# Fitting an antibody to an Actinomycetes histone deacetylase

The surface this antibody Fv covers on an Actinomycetes histone deacetylase is a loop running into a helix, with neighbouring segments at its edges. It offers exposed backbone, small side chains, and a mix of arginines and glutamates.

Target sequence: MTTPVWYAAYGSNLSAQRFARYLEGGRAAGAQRTHPGARDATPPSGVRPVRLPGQVFFAGESSSWGGGVAYLDVAVQGEALGRAYRITDEQLADVVAQEMHREPGEIIDLPGVLAAQTLALGDGDYETLHVVGELDGEPVLTFTCPDGAAPQLGLAAPSRPYVEVIARGLLDAHDLQPREVLAYLEGLPGVRGEWTSADLRTTVLAAATAPA

Starting antibody: VH: DVQLQESGPSLVKPSQTLSLTCSVTGDSVTNDIWSWIRKFPGNRLEYMGYVFGKGRAIYNPSLKSRISITRDTSKNQYYLDLNSVTTEDTATYYCANEKLEYWGQGTLVTVSA VL: DIVLTQSPATLSVTPGNSVSLSCRASQSVYDFLHWYQQKSHESPRLLIKYADELESGIPSRFRGRGRGTRFRLSINSVETEDFGMYFCQQSLGEIATFGGGTKLEIK

Co-folded model of the target and the binder:
Amino acid sequence: MTTPVWYAAYGSNLSAQRFARYLEGGRAAGAQRTHPGARDATPPSGVRPVRLPGQVFFAGESSSWGGGVAYLDVAVQGEALGRAYRITDEQLADVVAQEMHREPGEIIDLPGVLAAQTLALGDGDYETLHVVGELDGEPVLTFTCPDGAAPQLGLAAPSRPYVEVIARGLLDAHDLQPREVLAYLEGLPGVRGEWTSADLRTTVLAAATAPA
Amino acid sequence: DVQLQESGPSLVKPSQTLSLTCSVTGDSVTNDIWSWIRKFPGNRLEYMGYVFGKGRAIYNPSLKSRISITRDTSKNQYYLDLNSVTTEDTATYYCANEKLEYWGQGTLVTVSA
Amino acid sequence: DIVLTQSPATLSVTPGNSVSLSCRASQSVYDFLHWYQQKSHESPRLLIKYADELESGIPSRFRGRGRGTRFRLSINSVETEDFGMYFCQQSLGEIATFGGGTKLEIK
């Protein structure tokens, strides 16, 4: 009764270890929150690097990390670096619910999101699903702000711990050198002009040398 | 390509405020972090401070009570104000981005009675 | 304060010969050490970033190395346009600092 999909992460869930908490429950290393987990705790049946249409930007305020939250603006021409997890539509609903501090148990209208290419799961700026591609004949879905909302979100610099997790996730998911991760992050709205080169390089190097 | 150009007085009297402008072309002043550097007679370089794209500034502690770095997004410029100058502030002043990849031509400022 | 000490203060060389310039930091700066050239009446020019990364447009005869507290800039087969001042700069601290410079001059 559940349908496999690819959930594409572009923020802290680039870390497979952190994403696992959304399925299995528990607390990720260095996090304040204990996740309830999904109704189905089965690990993803596939994990792949993915390139997403659009641009990552940082805006608003993260209660978990402080500073700006990573959003994907699908309307911008560009390529964002992500990691896709093959899970069920039920599991994806529980991931979004947990991100929004709601209890697992919601249902995604998957035929509806595939037909319209987007589906708002609530009124918030971080709970709209988008179809961003296809892998092995299965849809690639992510969640971010609604269509057209990105220009209205206030840019905000991400926190150091958040950038470190994203950088580690990029290094783990993609065949990239630390300097290539640095170059990617330097160009993102919210980072550009608000992070010194020394702080960003230090953060990426810390991510590269951190224990697994 | 990004280009930087300093402008301002070449002569300032002691106790006055030294005010310089850096005009930025080829990029928005909001898209980088912008700095002021000076070179004293005798080839000593000093990093004076920088301003973030959103306007917050960080200053060299040796200058903190006297220095202000600001920017104007509508003119695409950023500025140095150095208060209460003495002859020891005589130097060539450069604007540059924070990573020091792009430099202005430099402007000599002499502090003399 | 992170103090950078450059040596020698002056280095005289015949064009075609190779040279090596030193920069020592008072504490580890990891690889956050950069090299600049400044000729008379010109602005500083970035040569090497992050100890060993050659800046775009800089000739391959320039080479940086080092990590921690000890760094070197090498110039293989010095050309006449290479004469001038050379500065190291650290970017680890909130406020960057520069070395005192090495003057490279014709012998």

The structures are computed, and each effect on binding is a structure prediction model's judgement of the interface, not a measurement. H: and L: mark the antibody's heavy and light chains, while target residues have no prefix. Numbering is sequential along each chain. Every step is made on, and compared with, the best design so far, called the reference.

## Step 1

Q: H:Phe52 rests against Glu194 and Thr196, while H:Lys99 forms a salt bridge with Glu186 and touches Ser197. What does H:p.Phe52Trp/H:p.Lys99Ile do?

A: The variant is predicted to bind far worse, so the start remains the reference. The model cannot place it reliably. A bulkier ring may crowd the loop, and isoleucine cannot pair with Glu186.

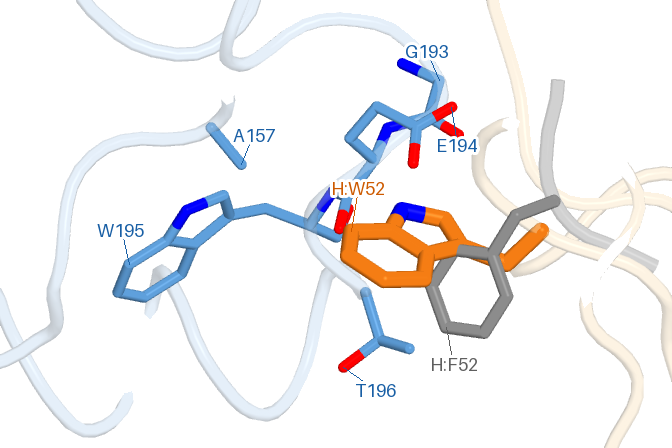
H:p.Phe52Trp overlaid on the earlier pose, with the old side chain gray, the new one orange, and target Ala157 and Gly193 to Thr196 blue. These views use one predicted model apiece and draw its polar contacts as dashes; the discussion ignores those that don't recur across predictions.

## Step 2

Q: H:Gly53 hydrogen-bonds to Gly193, backbone to backbone, and L:Asp31 forms a salt bridge with Arg201. How does H:p.Gly53Leu/L:p.Asp31Glu fare?

A: The modelled interface deteriorates sharply, and the reference stays. No dependable arrangement emerges. Glutamate preserves the charge, so suspicion leans toward leucine, which may obstruct the close approach of the backbones.

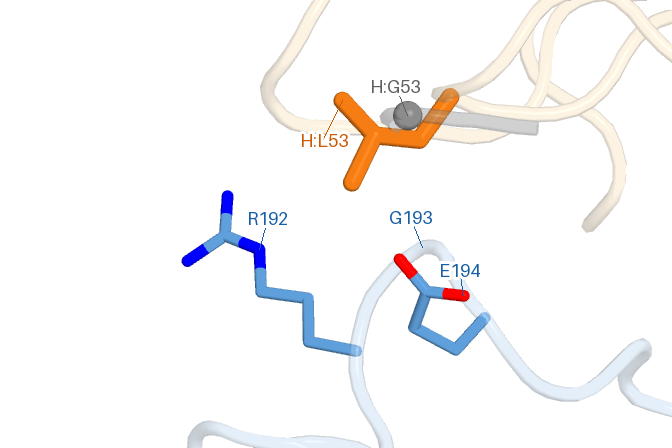
H:p.Gly53Leu beside Arg192, Gly193 and Glu194.

## Step 3

Q: H:Asp32 only grazes Gly193, and L:Tyr30 has no lasting target contact. What follows from H:p.Asp32Asn/L:p.Tyr30Glu?

A: By the model, this design is more likely to bind, and it becomes the reference. The new residues engage the target no more than the old, though L:Phe32 trades contact with Thr202 for Ala198. The contacts do not clearly explain the gain; removing negative charge near the loop bearing Glu194 might help.

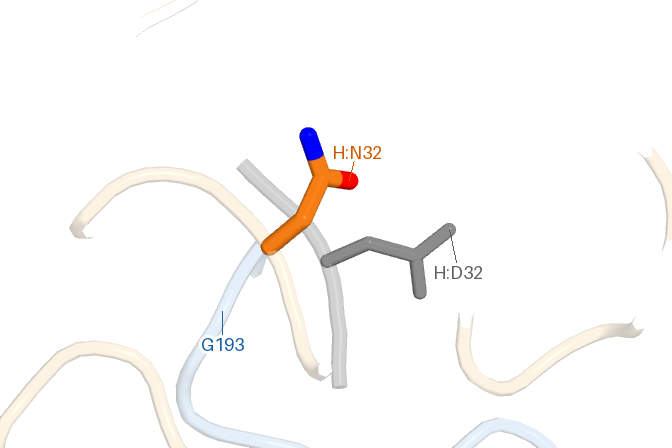
H:p.Asp32Asn next to Gly193.

## Step 4

Q: H:Asn32 brushes Gly193, and H:Phe52 lies against Glu194 and Thr196. What happens with H:p.Asn32Asp/H:p.Phe52Tyr?

A: Predicted binding is much worse, and neither substitution is kept. The antibody shifts: H:Asp32 still brushes Gly193, H:Tyr52 retains only Thr196, and H:Lys54 loses its hold on Leu155 and Glu194. The added hydroxyl or the restored negative charge could be displacing CDR-H2.

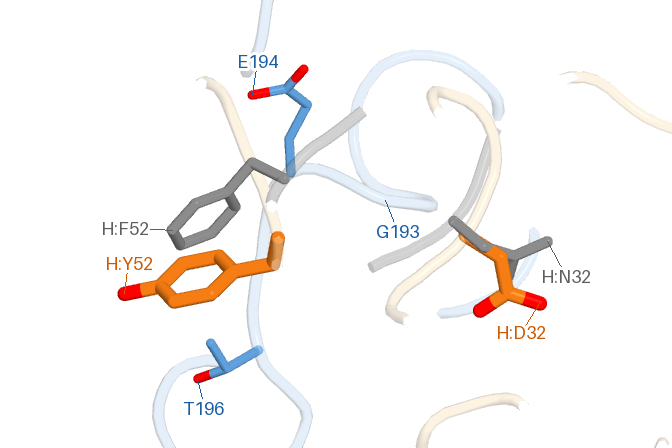
H:p.Asn32Asp/H:p.Phe52Tyr with Gly193, Glu194 and Thr196.

## Step 5

Q: H:Val29 makes no consistent target contact, while L:Ser91 in CDR-L3 just reaches Ala198. How does H:p.Val29Ile/L:p.Ser91Asn compare?

A: The modelled interface improves, and both substitutions carry forward. L:Asn91 lightly touches Ser197 and Ala198, H:Ile29 stays off the target, and L:Glu53 loses its salt bridge to Arg201. These contacts explain little, though slightly larger side chains may settle the antibody's loops.

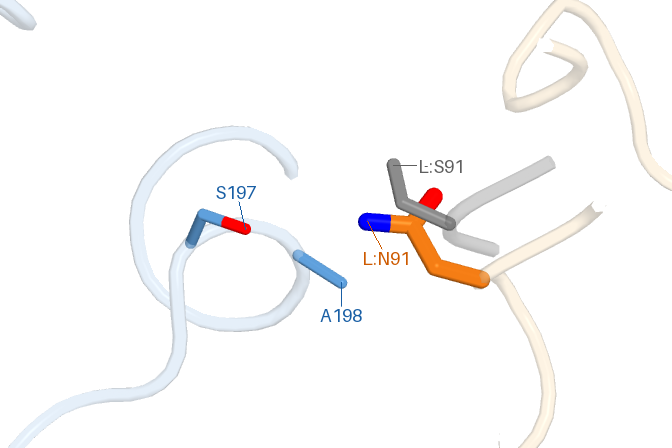
L:p.Ser91Asn near Ser197 and Ala198.

## Step 6

Q: H:Ile33 sits against Gly193, Trp195 and Thr196, and the H:Gly53 backbone hydrogen-bonds to Gly193 and Glu194. What comes of H:p.Ile33Asn/H:p.Gly53Phe?

A: The model finds binding far less likely, leaving the reference unchanged. The variant's placement is uncertain. Asparagine probably covers the loop less well than nonpolar isoleucine, and phenylalanine may not fit in glycine's space.

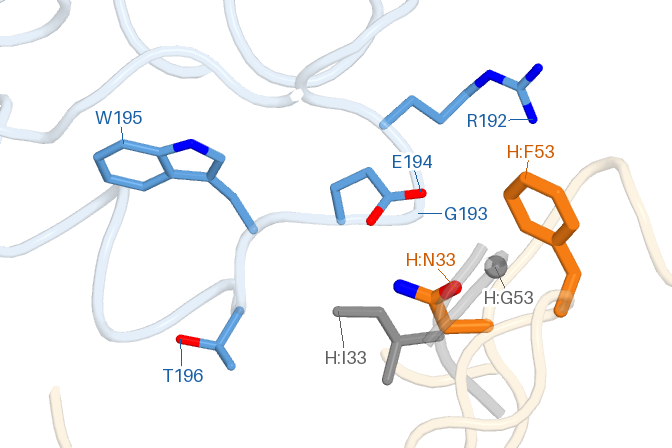
H:p.Ile33Asn/H:p.Gly53Phe along the loop from Arg192 to Thr196.

## Step 7

Q: H:Ile33 covers Gly193, Trp195 and Thr196; H:Glu98 in CDR-H3 touches Thr196 and hydrogen-bonds to the backbone and side chain of Ser197. What about H:p.Ile33Asp/H:p.Glu98Ala?

A: This pair is predicted to bind much worse and is dropped. Its contacts cannot be assigned reliably. Alanine lacks the carboxylate that holds Ser197, while aspartate may bury a charge against the loop.

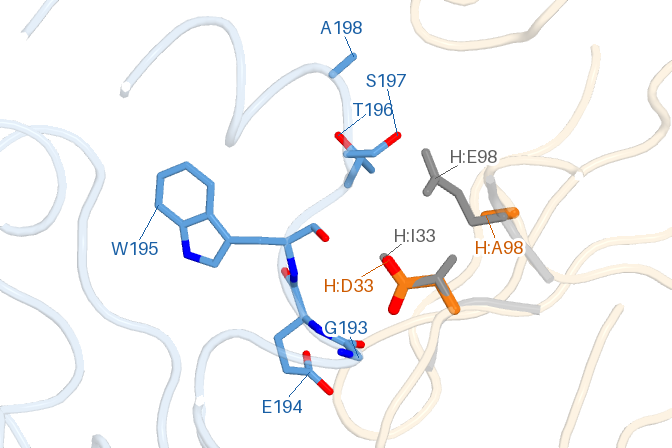
H:p.Ile33Asp/H:p.Glu98Ala overlaid on the earlier pose, with Gly193 to Ala198.

## Step 8

Q: H:Ile33 meets Gly193, Trp195 and Thr196, whereas L:Glu53 now only skims Arg201. What is the effect of H:p.Ile33Asn/L:p.Glu53Gly?

A: The modelled interface deteriorates greatly, so the reference holds. No clear binding position emerges. Losing isoleucine's packing seems the likelier cause, although glycine could also loosen CDR-L2.

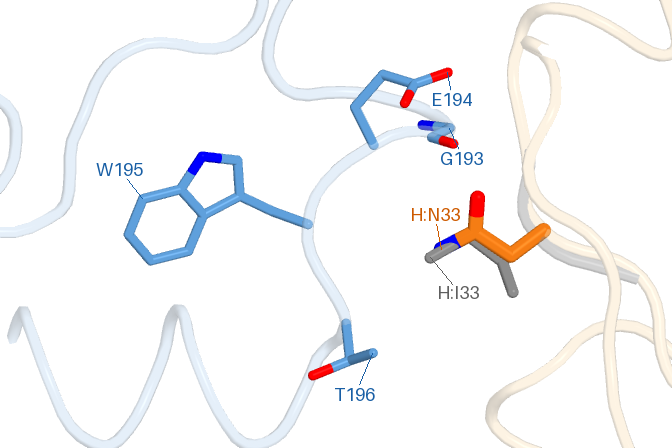
H:p.Ile33Asn superimposed on the earlier pose, with Gly193 to Thr196.

## Step 9

Q: H:Asn31 touches and hydrogen-bonds to Arg192, and L:Phe32 leans on Ala198 and Arg201. Where does H:p.Asn31Ser/L:p.Phe32Val lead?

A: The variant is less likely to bind, by the model, and is set aside. H:Ser31 makes a backbone hydrogen bond with Gly193, and L:Val32 keeps only Arg201. New salt bridges join H:Asp27 to Arg192, L:Glu30 to Arg201 and L:Asp52 to Arg179. They apparently fail to repay what the smaller side chains give up, perhaps because water competes for surface charges.

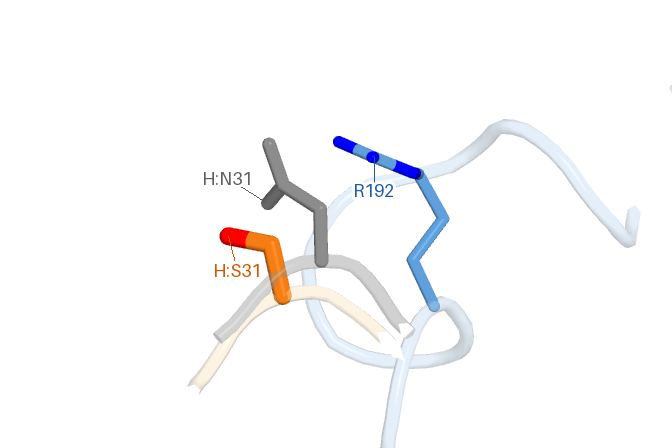
H:p.Asn31Ser beside Arg192.

## Step 10

Q: L:Phe32 and L:Tyr50 both lie against Arg201, with the former also reaching Ala198. What does L:p.Phe32Ile/L:p.Tyr50Gly change?

A: Predicted binding falls steeply, and the reference is retained. L:Ile32 touches only Arg201, L:Gly50 has no stable contact, and H:Asn31 loses its hydrogen bond to Arg192. Removing both rings probably leaves the helix poorly covered.

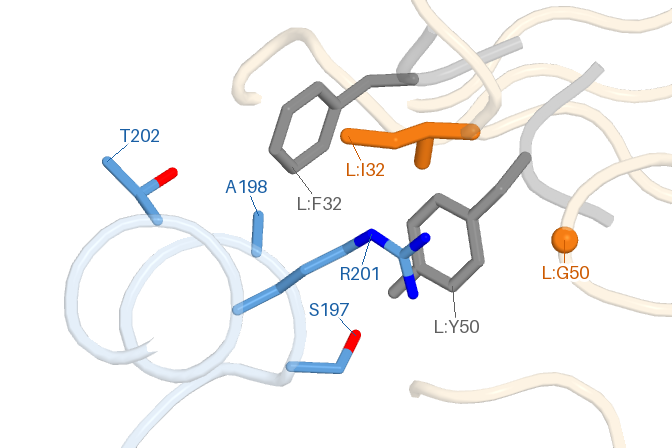
L:p.Phe32Ile/L:p.Tyr50Gly with Ser197, Ala198, Arg201 and Thr202.

## Step 11

Q: H:Phe52 contacts Glu194 and Thr196. H:Lys54 hydrogen-bonds to the Leu155 backbone and rests on Glu194, which also bonds to the lysine's backbone. How does H:p.Phe52Gly/H:p.Lys54Arg turn out?

A: It is predicted to bind far worse and is not adopted. The model settles on no trustworthy placement. Glycine may leave a gap, and arginine, although still positive, may not reproduce lysine's bonding geometry.

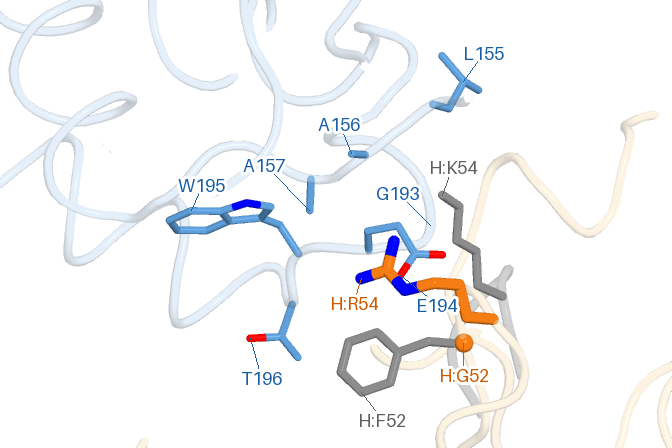
H:p.Phe52Gly/H:p.Lys54Arg overlaid on the earlier pose, with Leu155 to Ala157 and Gly193 to Thr196.

## Step 12

Q: H:Phe52 covers Glu194 and Thr196, beside the backbone bonds from H:Gly53 to Gly193 and Glu194. What results from H:p.Phe52Ala/H:p.Gly53His?

A: Binding becomes much less likely in the model, and the reference stands. The new contacts are uncertain. Shifting bulk from H:52 to H:53 plausibly removes packing at one position and crowds the next.

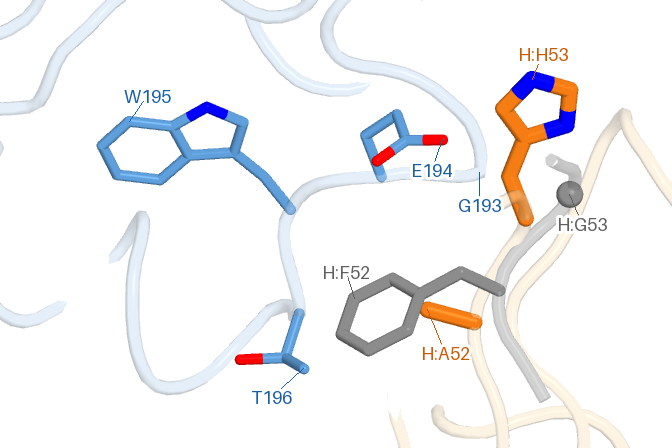
H:p.Phe52Ala/H:p.Gly53His alongside Gly193 to Thr196.

## Step 13

Q: H:Asn32 grazes Gly193, while H:Ile33 presses on Gly193, Trp195 and Thr196. What happens with H:p.Asn32Glu/H:p.Ile33Asn?

A: The modelled interface deteriorates severely, and both are discarded. No reliable complex emerges. CDR-H1 loses a hydrophobic side chain and gains a charge that might repel Glu194; either could be responsible.

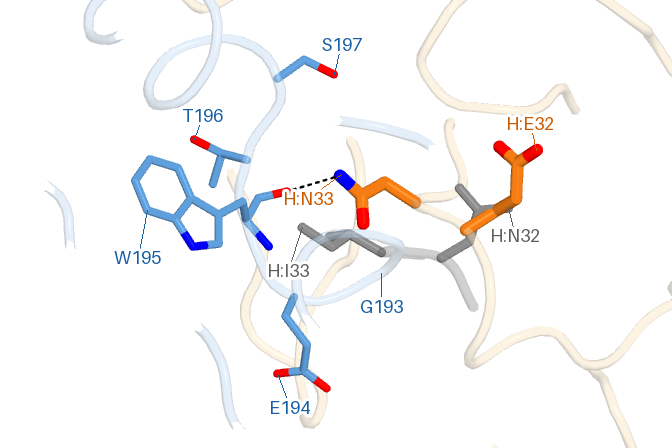
H:p.Asn32Glu/H:p.Ile33Asn with Gly193 to Ser197.

## Step 14

Q: H:Asn32 lightly meets Gly193, and L:Tyr50 rests on Arg201. How does H:p.Asn32Asp/L:p.Tyr50Arg fare?

A: Far worse binding is predicted, so the reference remains. The antibody's position is unresolved. The new arginine may repel Arg201, but aspartate at H:32 also accompanies the decline in step 4.

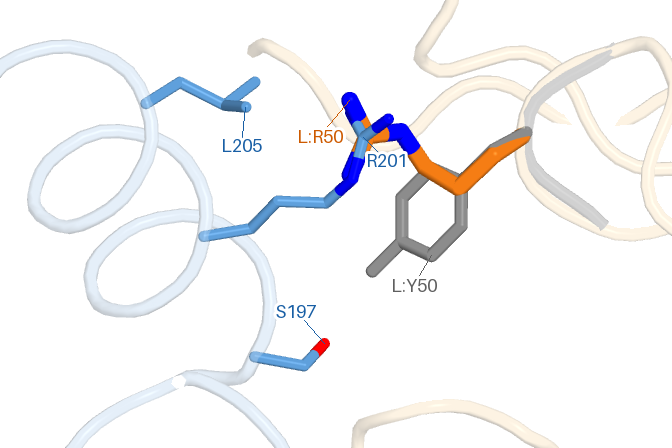
L:p.Tyr50Arg superimposed on the earlier pose, with Ser197, Arg201 and Leu205.

## Step 15

Q: H:Gly53 bonds through its backbone to Gly193 and Glu194, and L:Phe32 contacts Ala198 and Arg201. What does H:p.Gly53Ala/L:p.Phe32His do?

A: By the model, the variant is far less likely to bind, and it is left behind. The antibody sits differently: H:Ala53 only brushes Glu194, while L:His32 touches and hydrogen-bonds to Glu164. Even a methyl group may disrupt the backbone pairing, though the more polar ring could contribute.

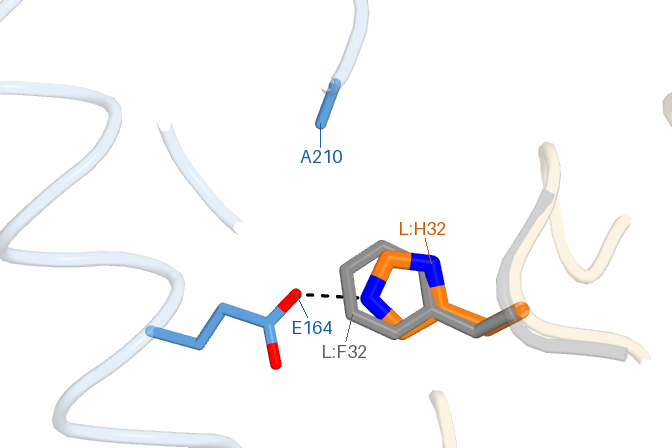
L:p.Phe32His with Glu164 and Ala210, the earlier antibody overlaid on the new pose.

## Step 16

Q: H:Phe52 lies on Glu194 and Thr196, and L:Tyr50 on Arg201. What comes of H:p.Phe52Lys/L:p.Tyr50Glu?

A: The design is predicted to bind better and becomes the reference. H:Lys52 lies along Glu194 and hydrogen-bonds to its backbone, L:Glu50 keeps contact with Arg201, and H:Ile33 now reaches Glu194 too. Both new side chains seem long enough to preserve packing while complementing the local charge. Neither shows a salt bridge, and neither can be credited alone.

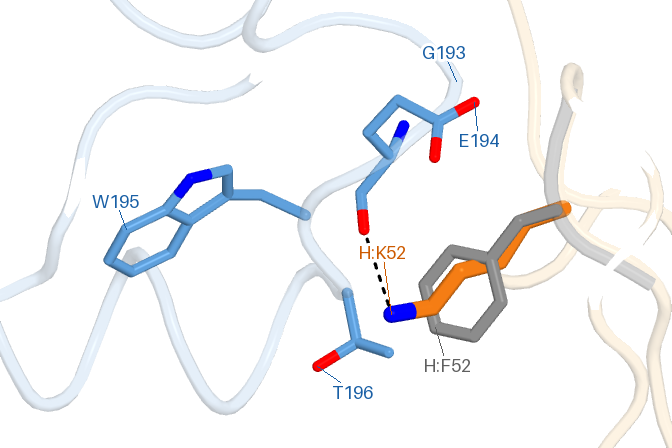
H:p.Phe52Lys beside Gly193 to Thr196.

## Step 17

Q: H:Ile33 spans Gly193 to Thr196, and L:Phe32 sits against Ala198 and Arg201. What follows from H:p.Ile33Asn/L:p.Phe32Tyr?

A: The modelled interface deteriorates sharply, and the reference is kept. The variant cannot be placed with confidence. As in the other designs with H:Asn33, lost nonpolar packing is a likely cause, though tyrosine's hydroxyl is not tested separately.

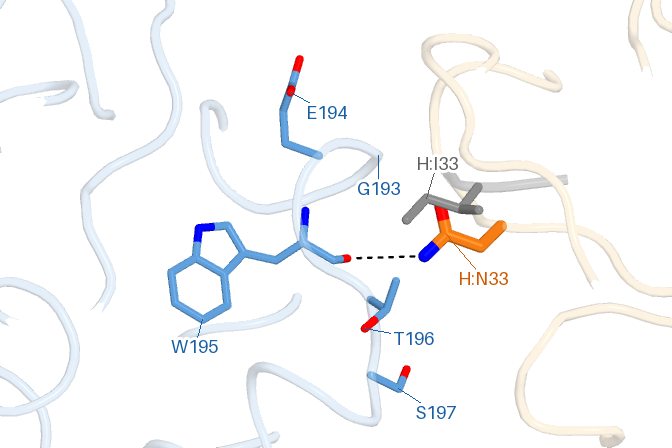
H:p.Ile33Asn next to Gly193 to Ser197.

## The resulting design

The best design comes from step 16 and is predicted to bind far better than the start, with a confidently modelled interface. It carries H:p.Val29Ile/H:p.Asp32Asn/H:p.Phe52Lys and L:p.Tyr30Glu/L:p.Tyr50Glu/L:p.Ser91Asn.

Final sequence: VH: DVQLQESGPSLVKPSQTLSLTCSVTGDSITNNIWSWIRKFPGNRLEYMGYVKGKGRAIYNPSLKSRISITRDTSKNQYYLDLNSVTTEDTATYYCANEKLEYWGQGTLVTVSA VL: DIVLTQSPATLSVTPGNSVSLSCRASQSVEDFLHWYQQKSHESPRLLIKEADELESGIPSRFRGRGRGTRFRLSINSVETEDFGMYFCQQNLGEIATFGGGTKLEIK

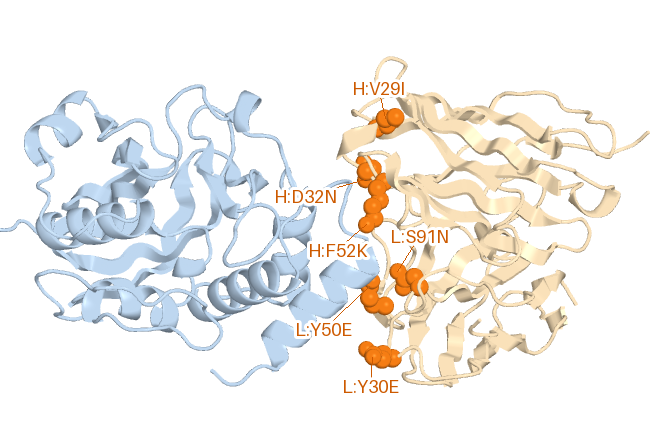
The final complex, with the target pale blue, the antibody pale orange, and side chains that differ from the start as orange spheres.

## What this target wants from a binder

Because every step pairs substitutions, preferences at single positions are inferences. Along the loop from Arg192 to Thr196, the predictions favor a close heavy-chain fit: hydrogen-bonding H:Asn31, nonpolar H:Ile33, aromatic H:Tyr50, and H:Gly53 for backbone pairing. Long, positive lysines at H:52 and H:54 suit Glu194, while H:Glu98 holds Ser197 and H:Lys99 pairs with Glu186.

On the helix, they favor L:Phe32 against Ala198 and Arg201, with acidic L:Asp31 and L:Glu50 around that arginine. At the margins, neutral H:Asn32 comes with predicted gains, as do H:Ile29, L:Glu30 and L:Asn91.

The predictions argue against replacing H:Gly53 or L:Phe32, and against polar residues at H:33, acids at H:32, tiny side chains or larger rings at H:52, and glycine or arginine at L:50. Overall, they favor complementary charge where it also preserves close packing and backbone hydrogen bonds.